# Fitting a nanobody to a bacterial thioredoxin

Our starting design is a 119-residue nanobody that finds no convincing placement on its target, a thioredoxin from Bdellovibrionales. All structures and binding outcomes here are computational estimates, and none has been measured.

Target sequence: MATIELNDGNFRKTLDENSIVLVDFWAPWCGPCRIFGPVFEAVSEKFPDVVFGKVNTEVEQKLAAYFQIRSIPTLIAIRDKMVVDMVSGALPADQLERAVVQLKNMDMDEFLKQVEAEGDKD

Starting nanobody: QVQLQESGGGLVQAGGSLRLSCAASGSISNLERLGWYRQAPGKLRELVAAINILDRTNYADSVKGRFTISRDNAKNTVYLQMNSLKAEDTAVYYCNAIYRSMGLRFAYWGQGTQVTVSS

In silico complex, binder last:
Amino acid sequence: MATIELNDGNFRKTLDENSIVLVDFWAPWCGPCRIFGPVFEAVSEKFPDVVFGKVNTEVEQKLAAYFQIRSIPTLIAIRDKMVVDMVSGALPADQLERAVVQLKNMDMDEFLKQVEAEGDKD
Amino acid sequence: QVQLQESGGGLVQAGGSLRLSCAASGSISNLERLGWYRQAPGKLRELVAAINILDRTNYADSVKGRFTISRDNAKNTVYLQMNSLKAEDTAVYYCNAIYRSMGLRFAYWGQGTQVTVSS
Repeated sequence: MATIELNDGNFRKTLDENSIVLVDFWAPWCGPCRIFGPVFEAVSEKFPDVVFGKVNTEVEQKLAAYFQIRSIPTLIAIRDKMVVDMVSGALPADQLERAVVQLKNMDMDEFLKQVEAEGDKD
Repeated sequence: QVQLQESGGGLVQAGGSLRLSCAASGSISNLERLGWYRQAPGKLRELVAAINILDRTNYADSVKGRFTISRDNAKNTVYLQMNSLKAEDTAVYYCNAIYRSMGLRFAYWGQGTQVTVSS
């Protein structure tokens, strides 16, 4: 099993120790979650360098509130302790795989580039 | 949730101009910056321009001198003025917002608007 359960106790440590984390917010009563869960787990086995975490929103209500989860399943993509995307709904396997590849290939220095230079107009 | 809506894309002749707009709505607090990214077919998404809450700007080298980012503080709207357009500027342009909530940064994306520059 390549997925892990995330909760208030391990969420921050998981982000501190891993640069690439995907999180599936789900609930047992959620029909589409039953479709997406197996996809999430299968794809996790193809990317052992990426953390695939699951948050049961019925148990982890504070985490769900913090990320403002209003529909499930919701996938959040985290790179270098930054939420870079949030996607609602069940994704097919090929779409999830492409999203993981894009997340791994993201140039975070270019993505986060800020201008602090003096001399800009206005 | 933050919602971003781009407008102003379209087809334009090389050498022409377009002005993109992006309106942010929803619950935005602790906004750190707004920006424009673009993605051409078969290429990775790249930064075009960014502007922070102090109106400091950053531009990709390929657009310096031709593109200008600005914003309207009162309306949470960001603009990209695109002059002297070239065929290589053809891409889907995405609005981006970065904000911080309780020690974590969040990036939000618009749906994208197509810009096509014909030669």

Numbering runs sequentially along each chain rather than following an antibody scheme. Each mutant is built on the baseline, the best nanobody so far, and compared with it.

## 1. Positions 58 and 105

Problem: What happens if we change Asn58 to Thr in CDR2 and Arg105 to Trp in CDR3?

Solution: Predicted affinity decreases. Neither design has a reliable pose, so contacts cannot tell us why.

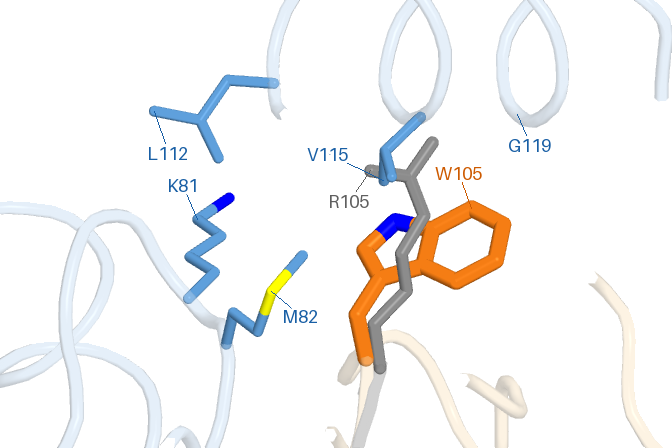
Arg105 to Trp, with the old side chain gray, the new one orange, and target residues including Lys81, Met82 and Val115 blue. Dashes in these pictures mark polar contacts in a single prediction; the description keeps to bonds found in a majority of the models.

## 2. Positions 58 and 96

Problem: How about Asn58 to Met, with Asn96 to Phe in CDR3?

Solution: The pair is predicted to be damaging. Both substitutions replace polar amides with hydrophobic groups, but the placement remains too uncertain to interpret.

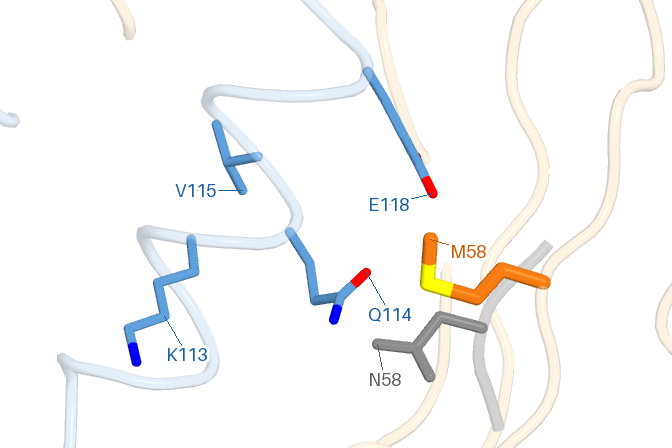
Asn58 to Met, with target Lys113, Gln114, Val115 and Glu118.

## 3. Position 56

Problem: What does Arg56 to Leu do in CDR2?

Solution: This mutant is predicted to bind worse. A positive charge disappears, though without a trustworthy pose we cannot identify a lost partner.

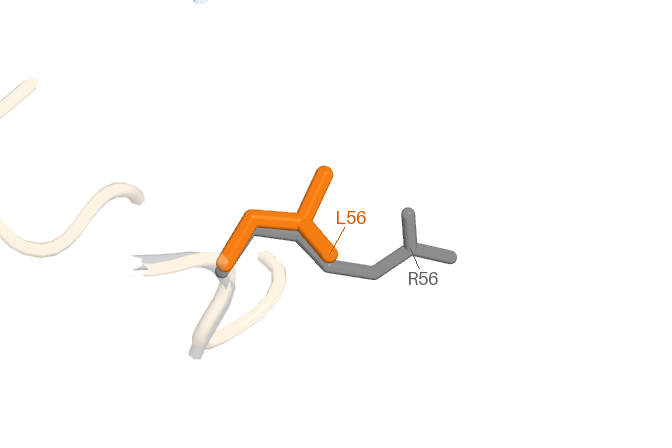
Arg56 to Leu, with the old binder overlaid on the new pose and no target residue near enough to draw.

## 4. Position 96

Problem: What if we add a negative charge to CDR3, changing Asn96 to Asp?

Solution: Predicted affinity falls, again with no dependable structure to explain it. The starting design remains the baseline.

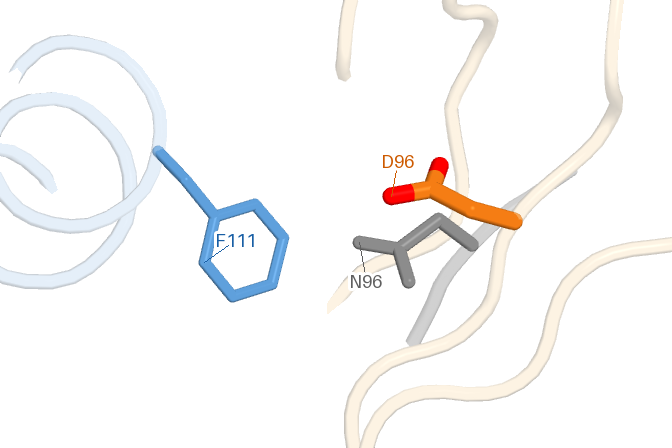
Asn96 to Asp, with target Phe111.

## 5. Position 100

Problem: Arg100 to Lys preserves a positive charge in CDR3. How does it fare?

Solution: It is predicted to be advantageous and joins the baseline. A pose now emerges, yet Lys100 has no consistent target partner, so its contacts do not explain the gain.

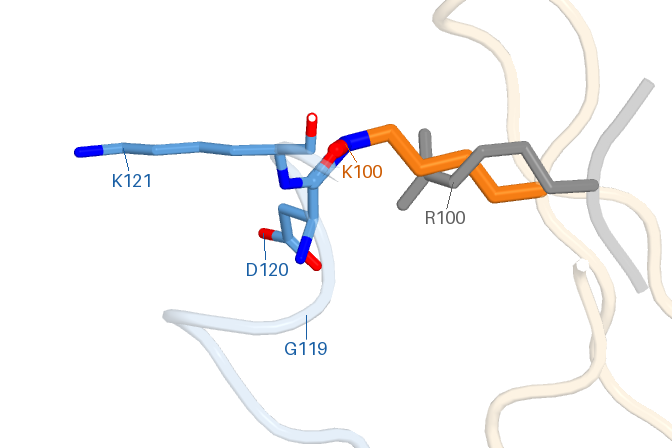
Arg100 to Lys, with target Gly119, Asp120 and Lys121.

## 6. Positions 33 and 102

Problem: What follows from Arg33 to Ser in CDR1 and Met102 to Glu in CDR3?

Solution: Predicted affinity increases, and both are carried forward. Arg33 hydrogen-bonds to the target backbone at Phe111 and Lys113; the smaller Ser33 instead bonds to the backbone and side chain of target Gln114. Glu102 keeps methionine's contact with target Tyr66 and bonds through its backbone to target Arg12.

The pose also shifts, bringing framework Tyr37 into a hydrogen bond with target Gln114. A better polar fit around that glutamine may help, but neither substitution can be credited alone.

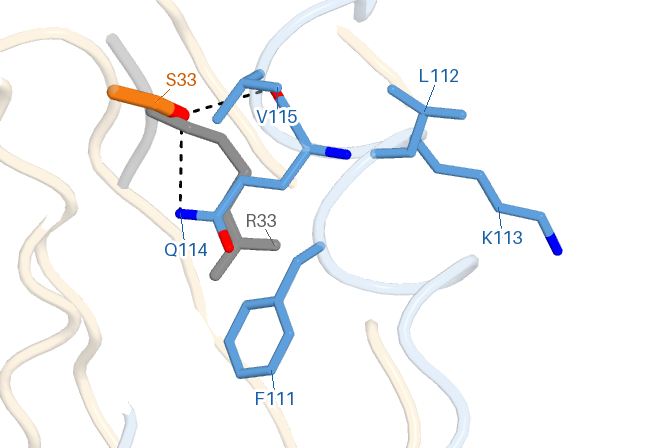
Arg33 to Ser, with target Phe111, Lys113, Gln114 and Val115.

## 7. Position 106

Problem: How does CDR3 respond to Phe106 to Lys?

Solution: The mutant is predicted to bind far worse. Phe106 rests against target Tyr66, Phe67 and Val83, whereas lysine keeps only Val83, and neighbouring binder Ala107 loses target Met82. A flexible, charged chain probably cannot replace a ring on this aromatic patch.

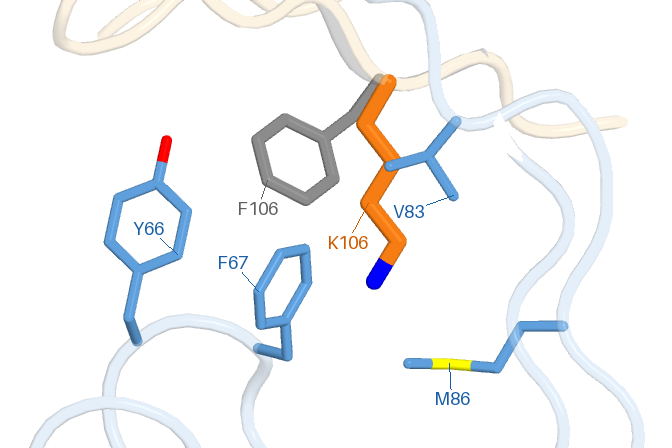
Phe106 to Lys, with target Tyr66, Phe67, Val83 and Met86.

## 8. Position 57

Problem: What would you expect from Thr57 to Tyr in CDR2?

Solution: Predicted affinity is about unchanged, and the baseline stands. Threonine grazes target Ala117, while Tyr57 meets target Gly119 and forms a main-chain hydrogen bond with Glu118. This loop near the target's end may be too mobile to reward extra contact.

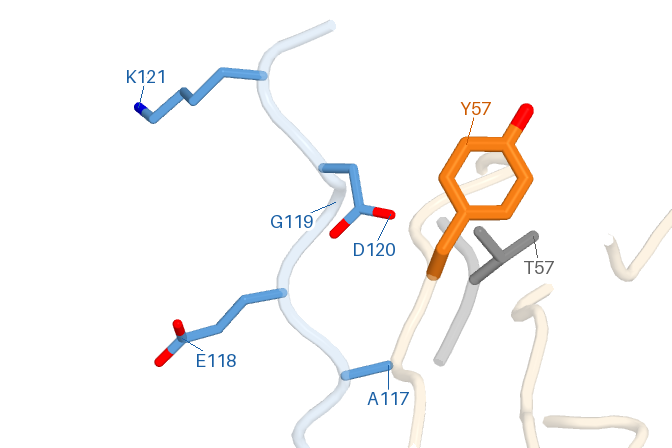
Thr57 to Tyr, with target Ala117 through Lys121.

## 9. Position 103

Problem: What does Gly103 to Asp do in CDR3?

Solution: It is predicted to be tolerated, without gain. Glycine only brushes target Arg12 and Lys81; aspartate forms salt bridges with both. However, it approaches the negative target Asp16, and binder Glu32, Glu102 and Leu104 lose contacts. These effects plausibly cancel.

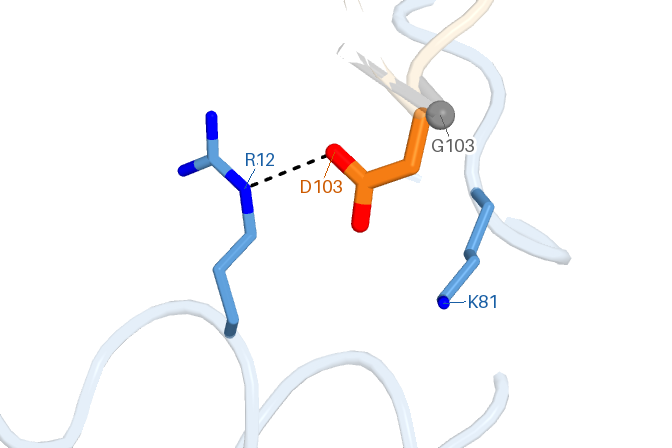
Gly103 to Asp, with target Arg12 and Lys81.

## 10. Position 103 again

Problem: And what about Gly103 to Pro?

Solution: Predicted binding holds level, so glycine stays. Proline lies against target Arg12 and Tyr66, and the backbones of binder Glu102 and Leu104 gain hydrogen bonds to that tyrosine. But Glu102 loses its bond to Arg12, and Leu104 exchanges target Val83 for Ile78, suggesting an even trade.

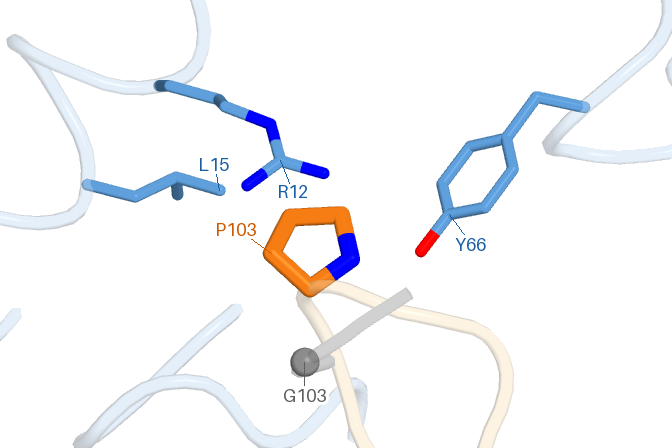
Gly103 to Pro, with target Arg12, Leu15 and Tyr66.

## 11. Position 52

Problem: What happens when CDR2 gains a ring through Asn52 to Phe?

Solution: The substitution is predicted to be damaging. Asn52 has no lasting target contact, while phenylalanine reaches target Gln114 and Val115. Added contact does not explain the decline, though the ring may crowd the glutamine's polar surroundings.

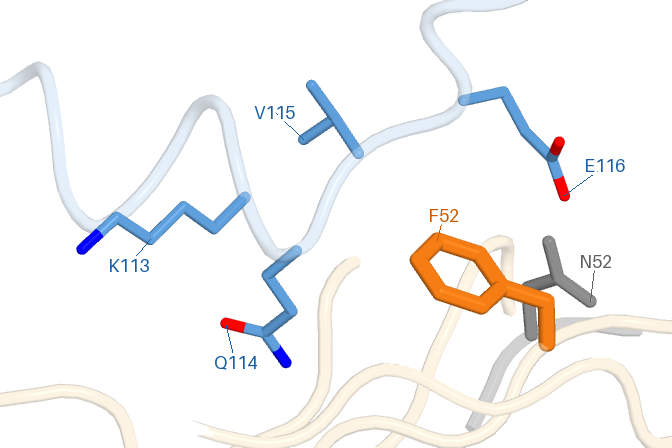
Asn52 to Phe, with target Lys113 through Glu116.

## 12. Positions 56 and 104

Problem: How do Arg56 to Ser in CDR2 and Leu104 to Ile in CDR3 fare together?

Solution: They are predicted to be tolerated, leaving the baseline as it is. Ser56 replaces arginine's contact with target Glu118 by a hydrogen bond to the target's Ala117 backbone. Ile104 keeps target Leu15 and Tyr66 and gains Arg12, but gives up Phe67, Lys81 and Val83. The substitutions may each be neutral or may offset one another.

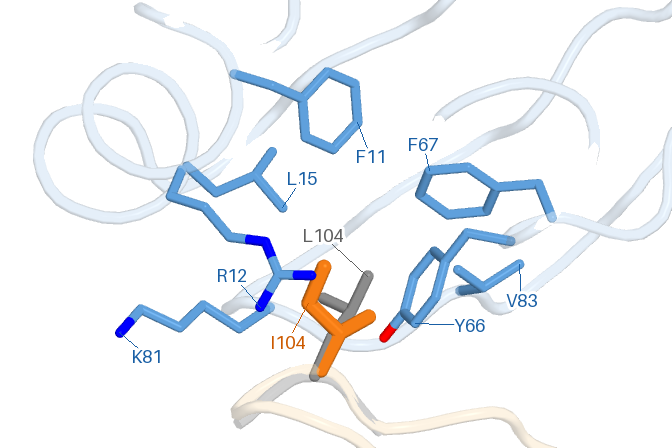
Leu104 to Ile, with target Arg12, Leu15, Tyr66, Phe67, Lys81 and Val83.

## 13. Position 107

Problem: What if we enlarge a CDR3 side chain, changing Ala107 to Leu?

Solution: This mutant is predicted to bind better and becomes the baseline. Leucine preserves alanine's main-chain hydrogen bond with target Val83 and its contacts with Met82 and Phe111, and also reaches target Val84. Binder Tyr37 now touches Phe111 too. The larger side chain probably fills this hydrophobic surface more completely.

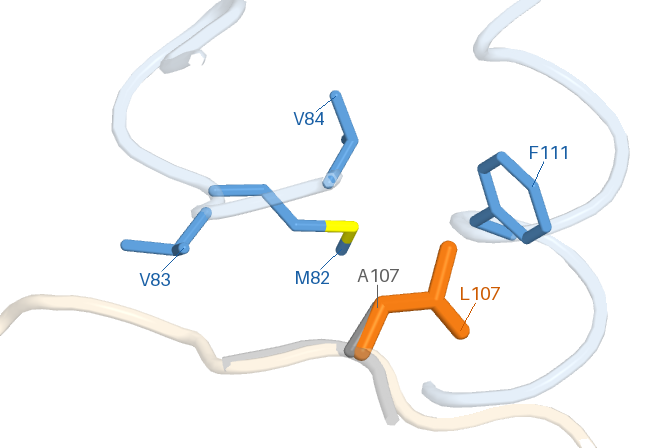
Ala107 to Leu, with target Met82, Val83, Val84 and Phe111.

## 14. Positions 33 and 102 again

Problem: What comes of Ser33 to Tyr with Glu102 to Gln?

Solution: Predicted affinity decreases sharply. Tyr33 touches target Gln114 without serine's hydrogen bonds, and binder Ala50, Asn96 and Ile98 lose their hold on that glutamine. Neutral Gln102 also lacks the salt bridge that Glu102 makes with target Arg12 in this baseline. Either loss could matter.

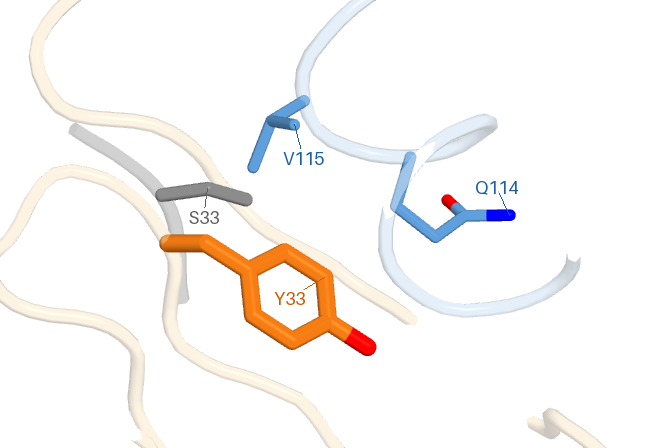
Ser33 to Tyr, with target Gln114 and Val115.

## 15. Positions 33 and 105

Problem: Suppose we combine Ser33 to Arg with Arg105 to Tyr. What then?

Solution: The pair is predicted to be severely damaging. Tyr105 retains arginine's main-chain bonds with target Lys81 and Val83 and its contacts with Met82 and Val115. Arg33, however, lacks serine's hydrogen bonds to target Gln114, and binder Asn96 loses its own. The resemblance to the previous mutant suggests that bulk at 33 disrupts this site, although neither mutant isolates it.

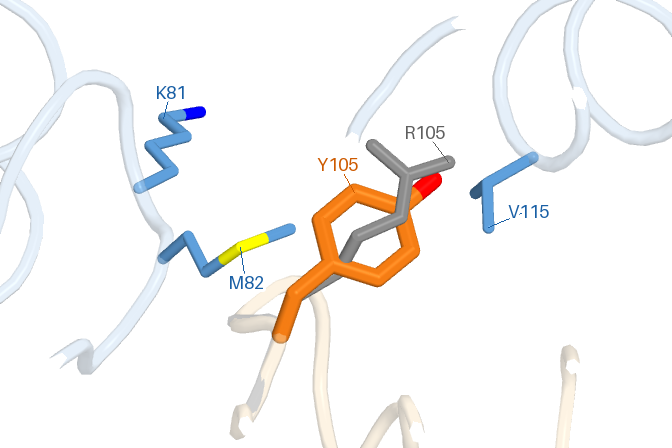
Arg105 to Tyr, with target Lys81, Met82 and Val115.

## 16. Positions 56 and 105

Problem: What do Arg56 to Ile and Arg105 to His do together?

Solution: The mutant is predicted to bind worse. Ile56 touches target Ala117, but its side chain cannot reproduce arginine's hydrogen bond to the target's Glu118 backbone. His105 keeps the main-chain pairing but loses target Val115. We cannot separate their contributions.

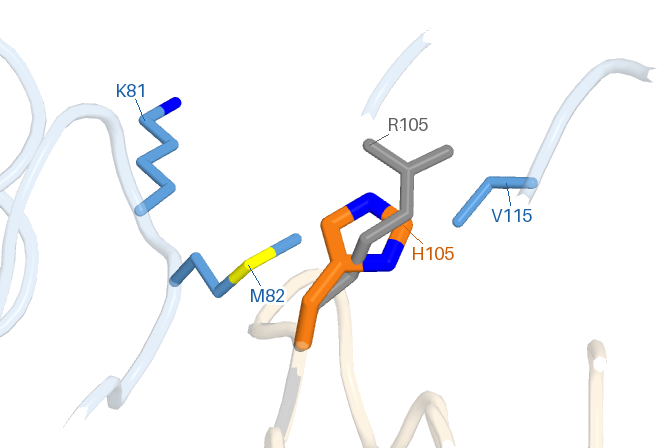
Arg105 to His, with target Lys81, Met82 and Val115.

## 17. Position 105

Problem: How does Arg105 to Thr fare on its own?

Solution: Predicted affinity decreases. The main-chain bonds survive, but threonine misses target Val115, while binder Ile98 and Leu104 lose target Met82 and Val83, respectively. Arginine's reach therefore seems useful.

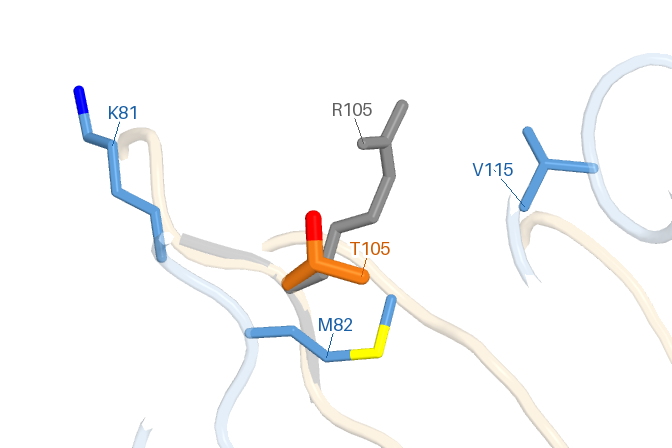
Arg105 to Thr, with target Lys81, Met82 and Val115.

## What this target wants

The best design is mutant 13, carrying Arg33 to Ser, Arg100 to Lys, Met102 to Glu and Ala107 to Leu. It has a confidently modelled interface and is predicted to bind far better than the start.

Final nanobody: QVQLQESGGGLVQAGGSLRLSCAASGSISNLESLGWYRQAPGKLRELVAAINILDRTNYADSVKGRFTISRDNAKNTVYLQMNSLKAEDTAVYYCNAIYKSEGLRFLYWGQGTQVTVSS

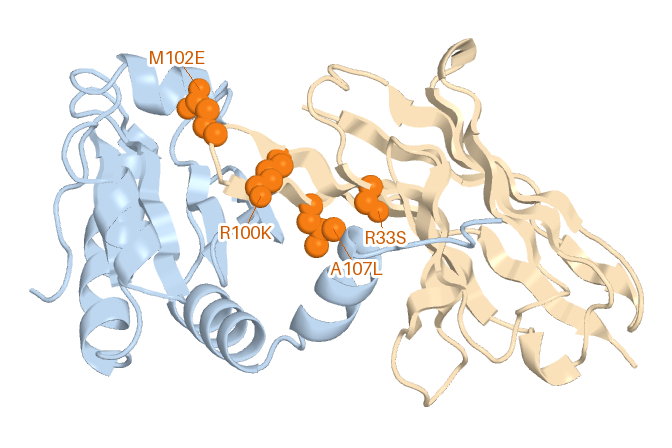
The whole final complex, with the target pale blue, the binder pale orange and side chains that differ from the start as orange spheres.

The predictions favor a CDR3 whose backbone at 105 and 107 pairs with the target strand around Val83. Its side chains cover the surrounding hydrophobic surface: an aliphatic residue at 104, an aromatic ring at 106 against target Tyr66 and Phe67, a long arginine at 105 reaching target Val115, and leucine at 107. Lysine is preferred to arginine at 100, for reasons the contacts leave open.

They also favor polar partners for target Gln114, supplied by a small Ser33 alongside Tyr37 and Asn96, and an acidic Glu102 facing target Arg12, although 33 and 102 are never changed alone. Extra contacts at binder positions 57 and 103 bring no predicted gain. The changes they advise against are lysine at 106, a short side chain at 105, and bulk at 52 or, probably, 33.